The target is the DNA translocase FtsK from Acinetobacter, possibly a single domain of it: MDILEEDYQKAVAVVRKCLSGSVSNLQRKLYWGYGRAASAIDRMQDEFIVSPMAASGRRDVYPEETHELWKKLQAAKAQAVPEGFVLIKDDTKTVVAIERMVEQQVEASGMDSRRLERLDGWKIIEAAVKAQEPAND

The starting binder is a nanobody, numbered sequentially along its chain: QVQLQESGGGLVQAGGSLRLSCAASGTSISEYTPGWYRQAPGKEREFVATITRRGRTFYADSVKGRFTISRDNAKNTVYLQMNSLKPEDTAVYYCAVADYRNFDKLYWGQGTQVTVSS

In silico complex, binder last:
Amino acid sequence: MDILEEDYQKAVAVVRKCLSGSVSNLQRKLYWGYGRAASAIDRMQDEFIVSPMAASGRRDVYPEETHELWKKLQAAKAQAVPEGFVLIKDDTKTVVAIERMVEQQVEASGMDSRRLERLDGWKIIEAAVKAQEPAND
Amino acid sequence: QVQLQESGGGLVQAGGSLRLSCAASGTSISEYTPGWYRQAPGKEREFVATITRRGRTFYADSVKGRFTISRDNAKNTVYLQMNSLKPEDTAVYYCAVADYRNFDKLYWGQGTQVTVSS
């Protein structure tokens, strides 16, 4: 489903050379089917190479400096987590994994609901981190 | 042929909220990049928001932080949640999708009127 990186770079080169974010232009220049060309343009919008489509149907092609700044920002975000910390996504999969680990610890302890013991926070963090790993499909 | 029908417009006081819906038929919106546009009286139609096939959202500067685009592929519907509405948001709001056989053109819905009173 994702566009191959080699194909994507070919599409970026065409967009830069022609200064055109047009899907039909990519199809003509690269002899591509619609789906591949559209996927390349969608990714370029995500990466600040082309603008969203205006009401006219046109897209602007951003200067290369705009995309380079975006890449630097992504790299800086990836390095923003201090040593000794982990980044936990705020999504349903991660929340469910945390809830399940907490439930397991309560059940294993035999806790009375009125008596709270310290939870094993490292196992909760581990469950959240594991829930964020990509599926093996 | 793709058909788009907007709903949820109306009259609302400044500071209020509305949720617009755009029901698609004749095609699946999961295959397209839908968007919202608006046209105020005497002005050109302008971009408001879009959500890509990968789920990334983009907004015009004038609506960032106040409007949220989302979609429900199972219902073949796109939404625009509009909060903290201002009189300058008064416009006809249009749902649109790109014609993938002619990506340089948009297919438009009929529009829904949003009027924000001061």

All structures and binding changes here are computed predictions, not measurements.

Suppose Arg56Ile/Phe103Tyr/Lys105Glu were present. Would this nanobody become a poorer binder? No, the prediction is a better one, and this mutant becomes the running best. In CDR2, Ile56 rests against the target's Asp46, as the arginine did. In CDR3, the ring at 103 shifts from the target's Val23 to its Tyr34, and Glu105 grazes target Met53, where the lysine had no lasting partner. Binder Asp104 also gains contact with target Val23 and a hydrogen bond to the backbone of Ser24. Better seating of CDR3 may explain the gain, but no single swap can take the credit.

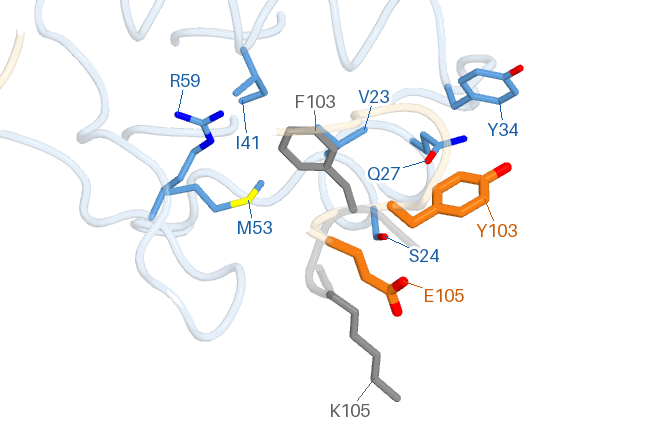
Phe103Tyr and Lys105Glu near target Val23, Ser24, Tyr34 and Met53, with old side chains gray, new ones orange and target residues blue. These views use one predicted model apiece and draw its polar contacts as dashes; the description keeps to bonds found in a majority of the models.

If the running best acquired Leu106Arg, which direction would binding move? Sharply downward, the model predicts. Leu106, in CDR3, lies against Met53 and Ala55 in a target loop, and with arginine no reliable complex emerges. A long, charged side chain probably suits this nonpolar patch poorly.

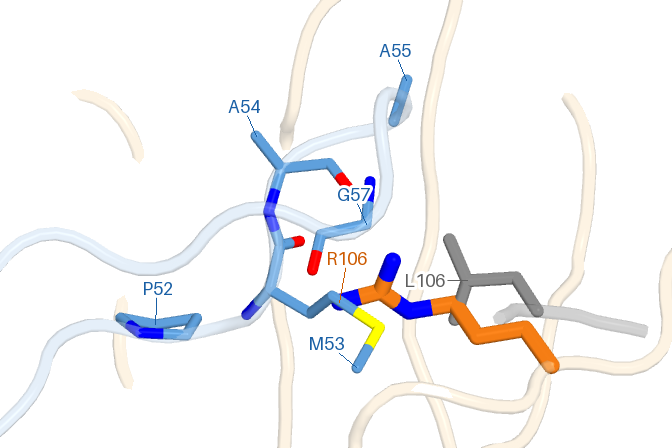
Leu106Arg overlaid on the earlier pose, beside target Met53, Ala54 and Ala55.

Does Phe58Asn/Arg101Ser/Asp104Leu raise, lower or preserve binding? It greatly lowers predicted binding. Phe58, in CDR2, normally nestles against target Gln45, Phe48 and Pro52. In CDR3, Asp104 hydrogen-bonds to the target's Ser22 to Ser24 stretch, while Arg101 only brushes its Tyr34. The mutant has no dependable pose. Losing either the ring or the carboxylate could account for that.

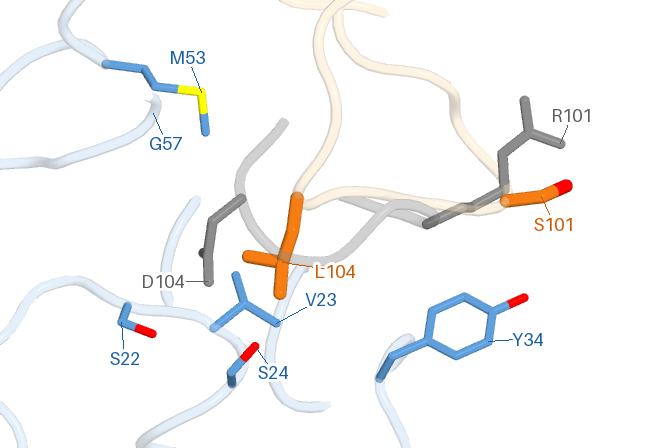
Asp104Leu and Arg101Ser overlaid on the earlier pose, with target Ser22, Val23, Ser24 and Tyr34.

What's the binding verdict on Leu106Val? Very unfavorable: much weaker predicted binding. The model cannot place this mutant with confidence, although valine is as nonpolar as leucine. Being shorter and branched nearer the backbone, it may fail to reach target Met53 and Ala55. Shape therefore seems to matter here as well as polarity.

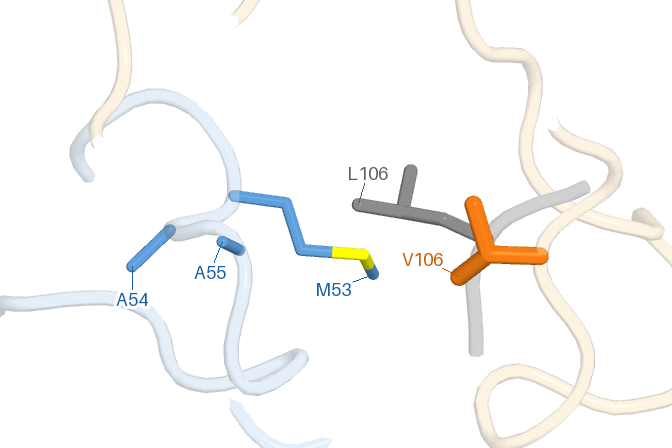
Leu106Val overlaid on the earlier pose, next to target Met53, Ala54 and Ala55.

If we introduced Tyr100Met/Arg101His, should we expect the binder to improve? No, expect no meaningful change, so the running best stands. Both original CDR3 residues only skim the target's Tyr34. His101 does the same, and Met100 hydrogen-bonds to Tyr34 through its own backbone, which needs no particular side chain. These positions appear peripheral.

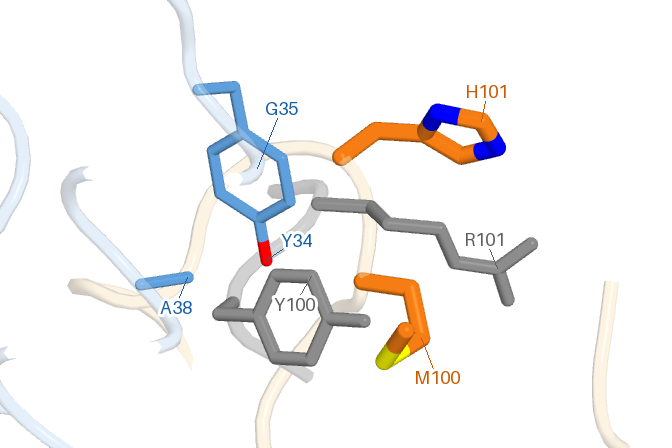
Tyr100Met and Arg101His with target Tyr34, Gly35 and Ala38.

Does Phe58Leu/Tyr100Gly reduce the binder's affinity? Yes, predicted affinity falls steeply, and no convincing pose remains. Leucine lacks the flat face that Phe58 presents to target Gln45, Phe48 and Pro52. Tyr100 has little contact to lose, but glycine could make CDR3 more flexible, so either swap may contribute.

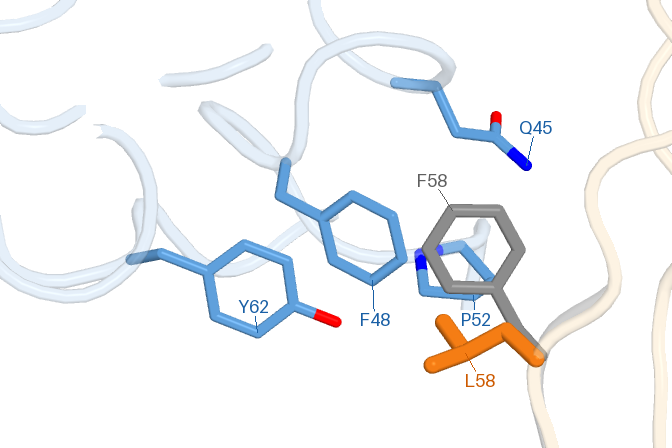
Phe58Leu overlaid on the earlier pose, among target Gln45, Phe48 and Pro52.

Suppose Phe58Val/Ala98Phe/Tyr103Trp were present. Would the nanobody become a poorer binder? Yes, a far poorer one by prediction, with no settled binding mode. Valine shrinks the side chain facing target Phe48 and Pro52. Meanwhile CDR3 gains bulk at 98, which had no regular target contact, and at 103, which lay against target Tyr34. A cavity, crowding or both are plausible.

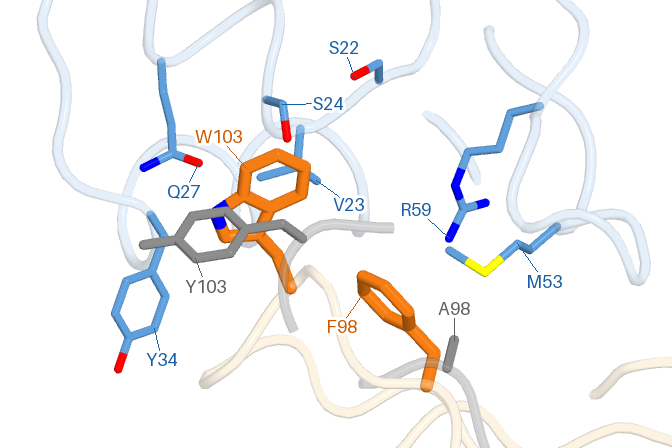
Tyr103Trp and Ala98Phe overlaid on the earlier pose, near target Val23, Tyr34 and Met53.

Which way would binding move if the running best took on Phe58Tyr/Tyr103Thr/Leu106Val? Most likely far downward, according to the model. The swaps alter side chains that meet the target around Pro52, Tyr34 and Met53, respectively, and the complex becomes uncertain. Leu106Val does comparable harm alone, so this mutant says little about the other two.

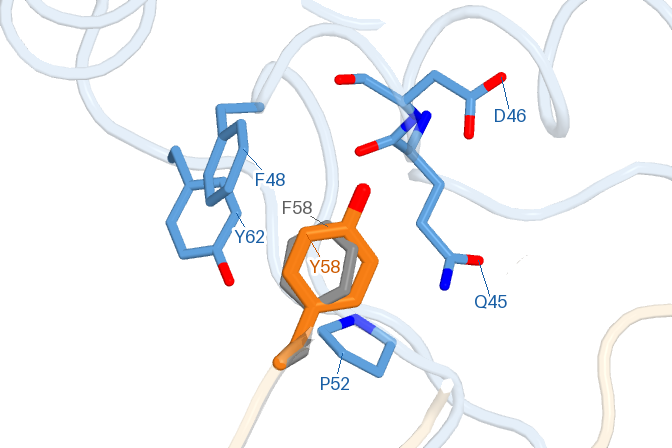
Phe58Tyr overlaid on the earlier pose, with target Gln45, Asp46, Phe48 and Pro52.

Is binding raised, lowered or preserved by Glu31Thr/Thr52Ser? It is predicted to rise, and both swaps join the running best. Position 31, in CDR1, has no persistent target contact either way. In CDR2, Ser52 keeps threonine's hydrogen bond to target Asp46 while giving up the packing against it, so a hydroxyl seems sufficient. The contacts do not explain the gain itself.

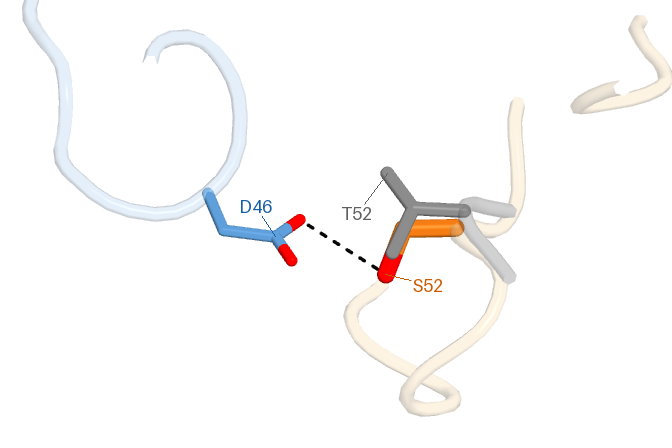
Thr52Ser beside target Asp46, with the old binder overlaid on the new pose.

What's the verdict on Ser52Lys/Phe58Leu/Asn102Val? Strongly unfavorable: predicted binding is much weaker, and no trustworthy pose is found. Lysine might in principle pair with target Asp46, but it is far longer than the hydrogen-bonding serine. The ring at 58 is also gone, while Asn102, in CDR3, had only slight contact with target Ser24. The CDR2 swaps are the likelier causes.

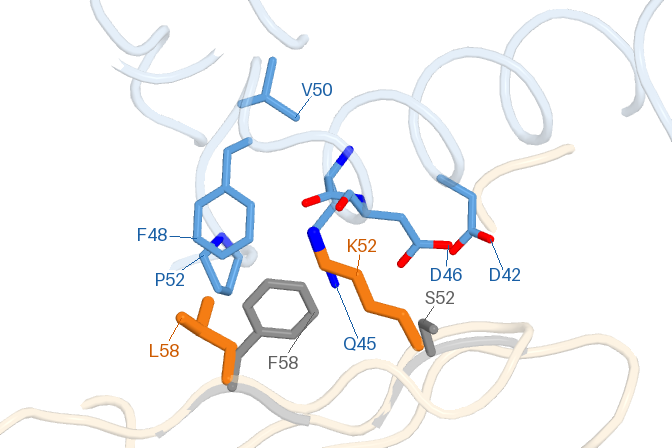
Phe58Leu and Ser52Lys overlaid on the earlier pose, near target Asp42, Asp46, Phe48 and Pro52.

Should we expect the binder to improve with Arg53Tyr/Phe58Tyr? No, expect a large decline. In CDR2, Tyr53 still touches target Asp42 and reaches Met1, hydrogen-bonding to its backbone, but cannot form arginine's salt bridge to Asp42. Tyr58 hydrogen-bonds to target Gln45 and Asp46 and stays against Pro52, yet leaves Phe48. The new hydrogen bonds apparently do not repay the lost charge pairing and aromatic contact.

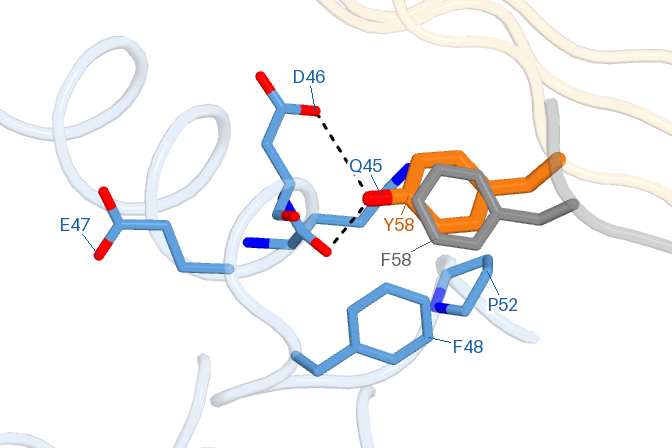
Phe58Tyr with target Gln45, Asp46, Phe48 and Pro52.

Does Thr50Ser/Arg101Asp cost the binder affinity? Yes, computed affinity decreases. Thr50, in CDR2, leans on target Pro52, whereas serine, a methyl group smaller, only grazes Pro52 and Gln45. Asp101 loses arginine's faint contact with target Tyr34. Looser packing is a reasonable explanation, though the charge reversal could also matter.

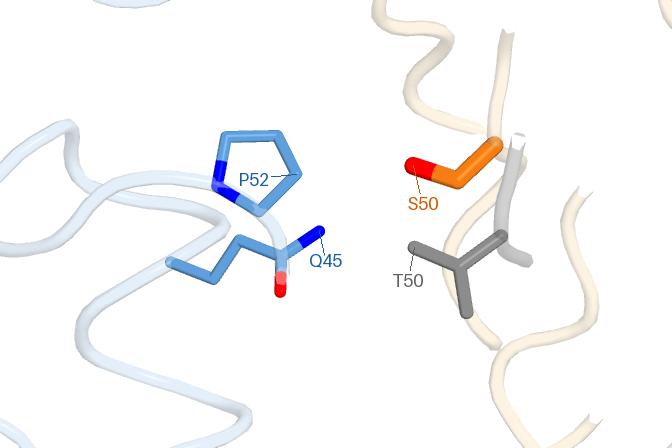
Thr50Ser next to target Gln45 and Pro52.

Suppose Tyr32Ile were present. Would that make a poorer binder? No, it is predicted to be about as good as before, and the swap is not kept. Neither side chain at this CDR1 position holds a steady contact with the target, which fits the unchanged result.

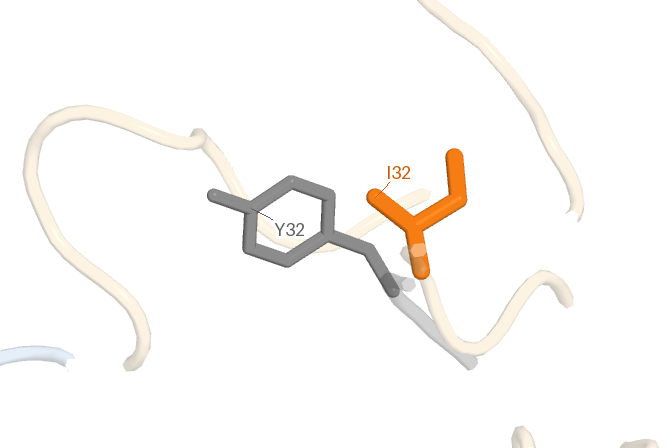
Tyr32Ile, with no target residue near enough to be drawn.

Were the running best to acquire Thr33Tyr/Ile56His/Arg101Ile, where would binding go? Steeply downward in the prediction, with no credible pose. Thr33, in CDR1, hydrogen-bonds to Asp42 on a target helix, and a tyrosine ring may be too large for that spot. The mutant also replaces Ile56, which rests on target Asp46, and the peripheral Arg101, so the cause remains open.

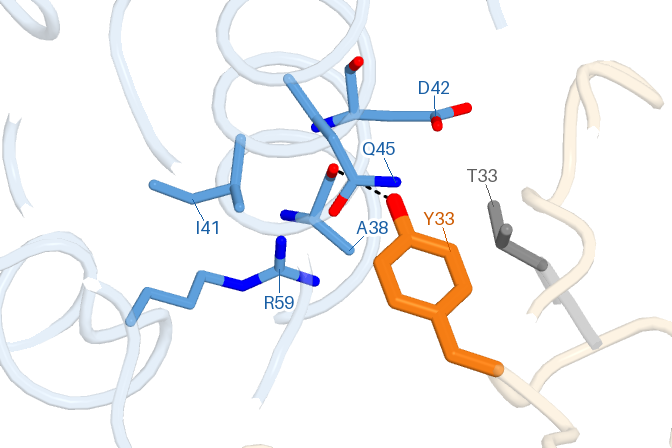
Thr33Tyr near target Ala38, Asp42, Gln45 and Arg59.

Does Asp104Glu raise, lower or preserve binding? It lowers it in the model. Glutamate keeps the charge and the hydrogen bonds to target Ser22 and the backbone of Val23, but loses those to Ser24. Elsewhere, binder Ala98 meets target Met53, and binder Arg53 loses its salt bridge to Asp42. The extra methylene probably pushes the carboxylate out of register with this cluster of donors.

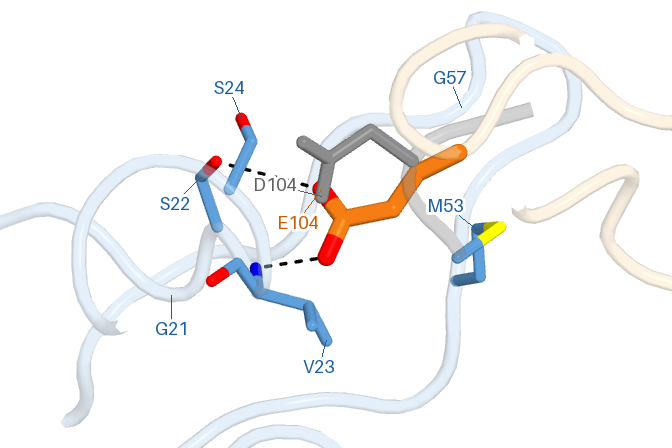
Asp104Glu with target Ser22, Val23 and Ser24.

What's the binding verdict on Thr33Ser? Favorable: stronger predicted binding, and this mutant becomes the running best. The hydroxyl trades its hydrogen bond to target Asp42 for one to target Arg59, and neighboring binder Tyr32 settles against target Ala38. Dropping the methyl group may let CDR1 sit more comfortably. The gain comes despite losing the salt bridge between binder Arg53 and Asp42, so that pairing looks dispensable.

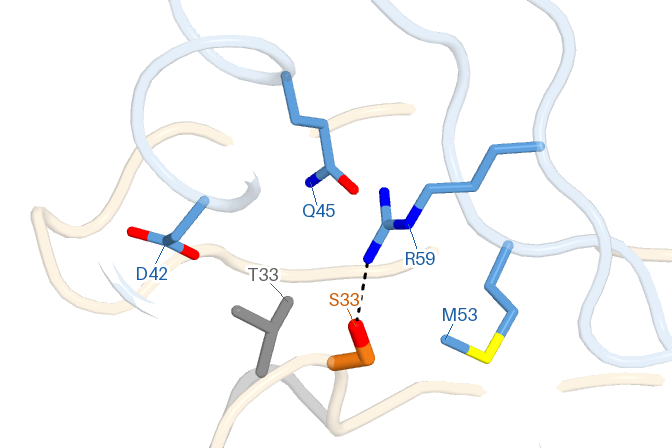
Thr33Ser with target Asp42, Gln45 and Arg59.

If we introduced Tyr103Ser, should we expect improvement? No, expect essentially the same binding, and tyrosine stays. Serine still touches target Val23 and Tyr34 and adds hydrogen bonds to Gln27 and the backbone of Ser24. The binder's Arg53 gains a backbone hydrogen bond to target Asp42, but its Tyr32 leaves Ala38 and its Asp104 loses the bond to the Ser24 backbone. These changes seem to cancel, suggesting that 103 needs no ring.

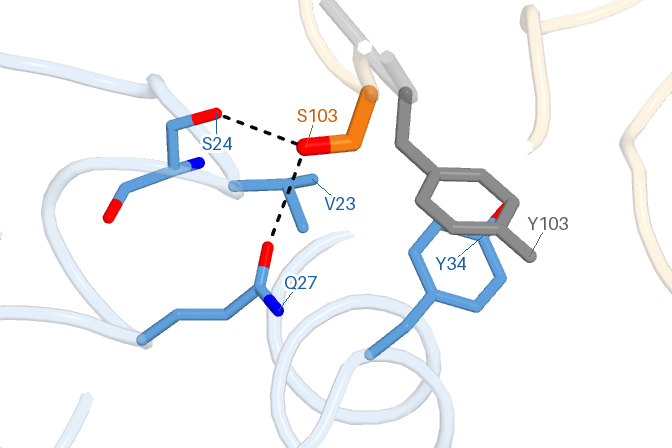
Tyr103Ser among target Val23, Ser24, Gln27 and Tyr34.

Does Tyr32Trp/Arg53Asn/Asp104Asn reduce affinity? Yes, modelled affinity drops heavily. Trp32 only brushes target Ala38 and lacks tyrosine's hydrogen bond to Ser39. Asn53 gives up arginine's contacts with target Met1 and Ser39 and scarcely reaches Asp42. Asn104 loses the whole network with target Ser22 to Ser24, hinting that the charge matters, though no swap is isolated. The binder's Thr50 and Tyr103 also come away from Pro52 and Tyr34, respectively.

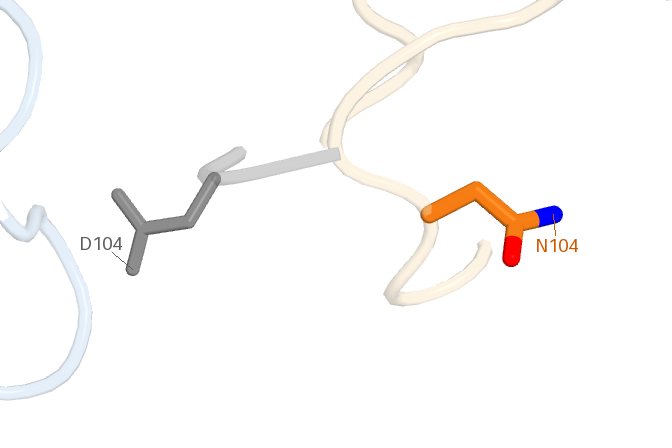
Asp104Asn, with the old binder overlaid on the new pose and no target residue close enough to be drawn.

The best design overall carries Glu31Thr/Thr33Ser/Thr52Ser/Arg56Ile/Phe103Tyr/Lys105Glu. It is predicted to bind far better than the start, with a confidently modelled interface. Its sequence is: QVQLQESGGGLVQAGGSLRLSCAASGTSISTYSPGWYRQAPGKEREFVATISRRGITFYADSVKGRFTISRDNAKNTVYLQMNSLKPEDTAVYYCAVADYRNYDELYWGQGTQVTVSS

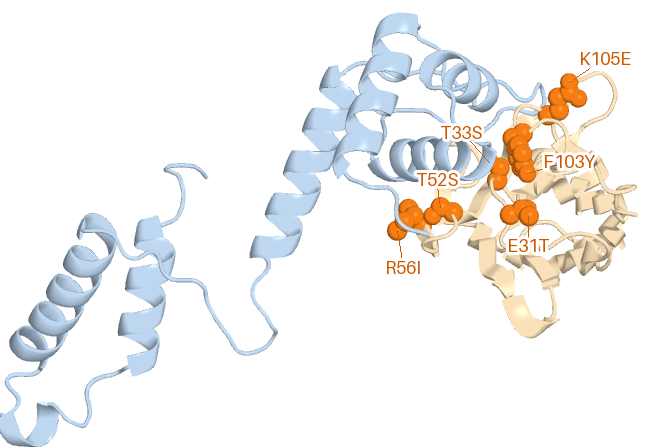
The whole final complex, with the target pale blue, the binder pale orange and side chains that differ from the start as orange spheres.

The predictions favor a binder that closely covers the target's Pro52 to Ala55 loop. Leucine at binder position 106 suits Met53 and Ala55, where both valine and arginine are costly. Phenylalanine at 58 and threonine at 50 cover Pro52. Every mutant lacking Phe58 fares much worse, although each carries other swaps too. The binder's framework residues Tyr37, Arg45, Phe47 and Trp108 also contact this loop, but none is varied.

At the target's Ser22 to Ser24 stretch, the predictions favor aspartate at 104, with even glutamate falling short. Along the helical face from Ala38 to Asp46, they favor small hydroxyl side chains at 33 and 52, which bond to target Arg59 and Asp46. The best design also keeps Tyr32 and Arg53 bonded to target Ser39, and Arg54 paired with Asp46. Positions 100, 101 and 103 allow some variety. The changes to avoid are resizing 104 or 106, giving up Phe58 and, less certainly, adding bulk at 33 or 52.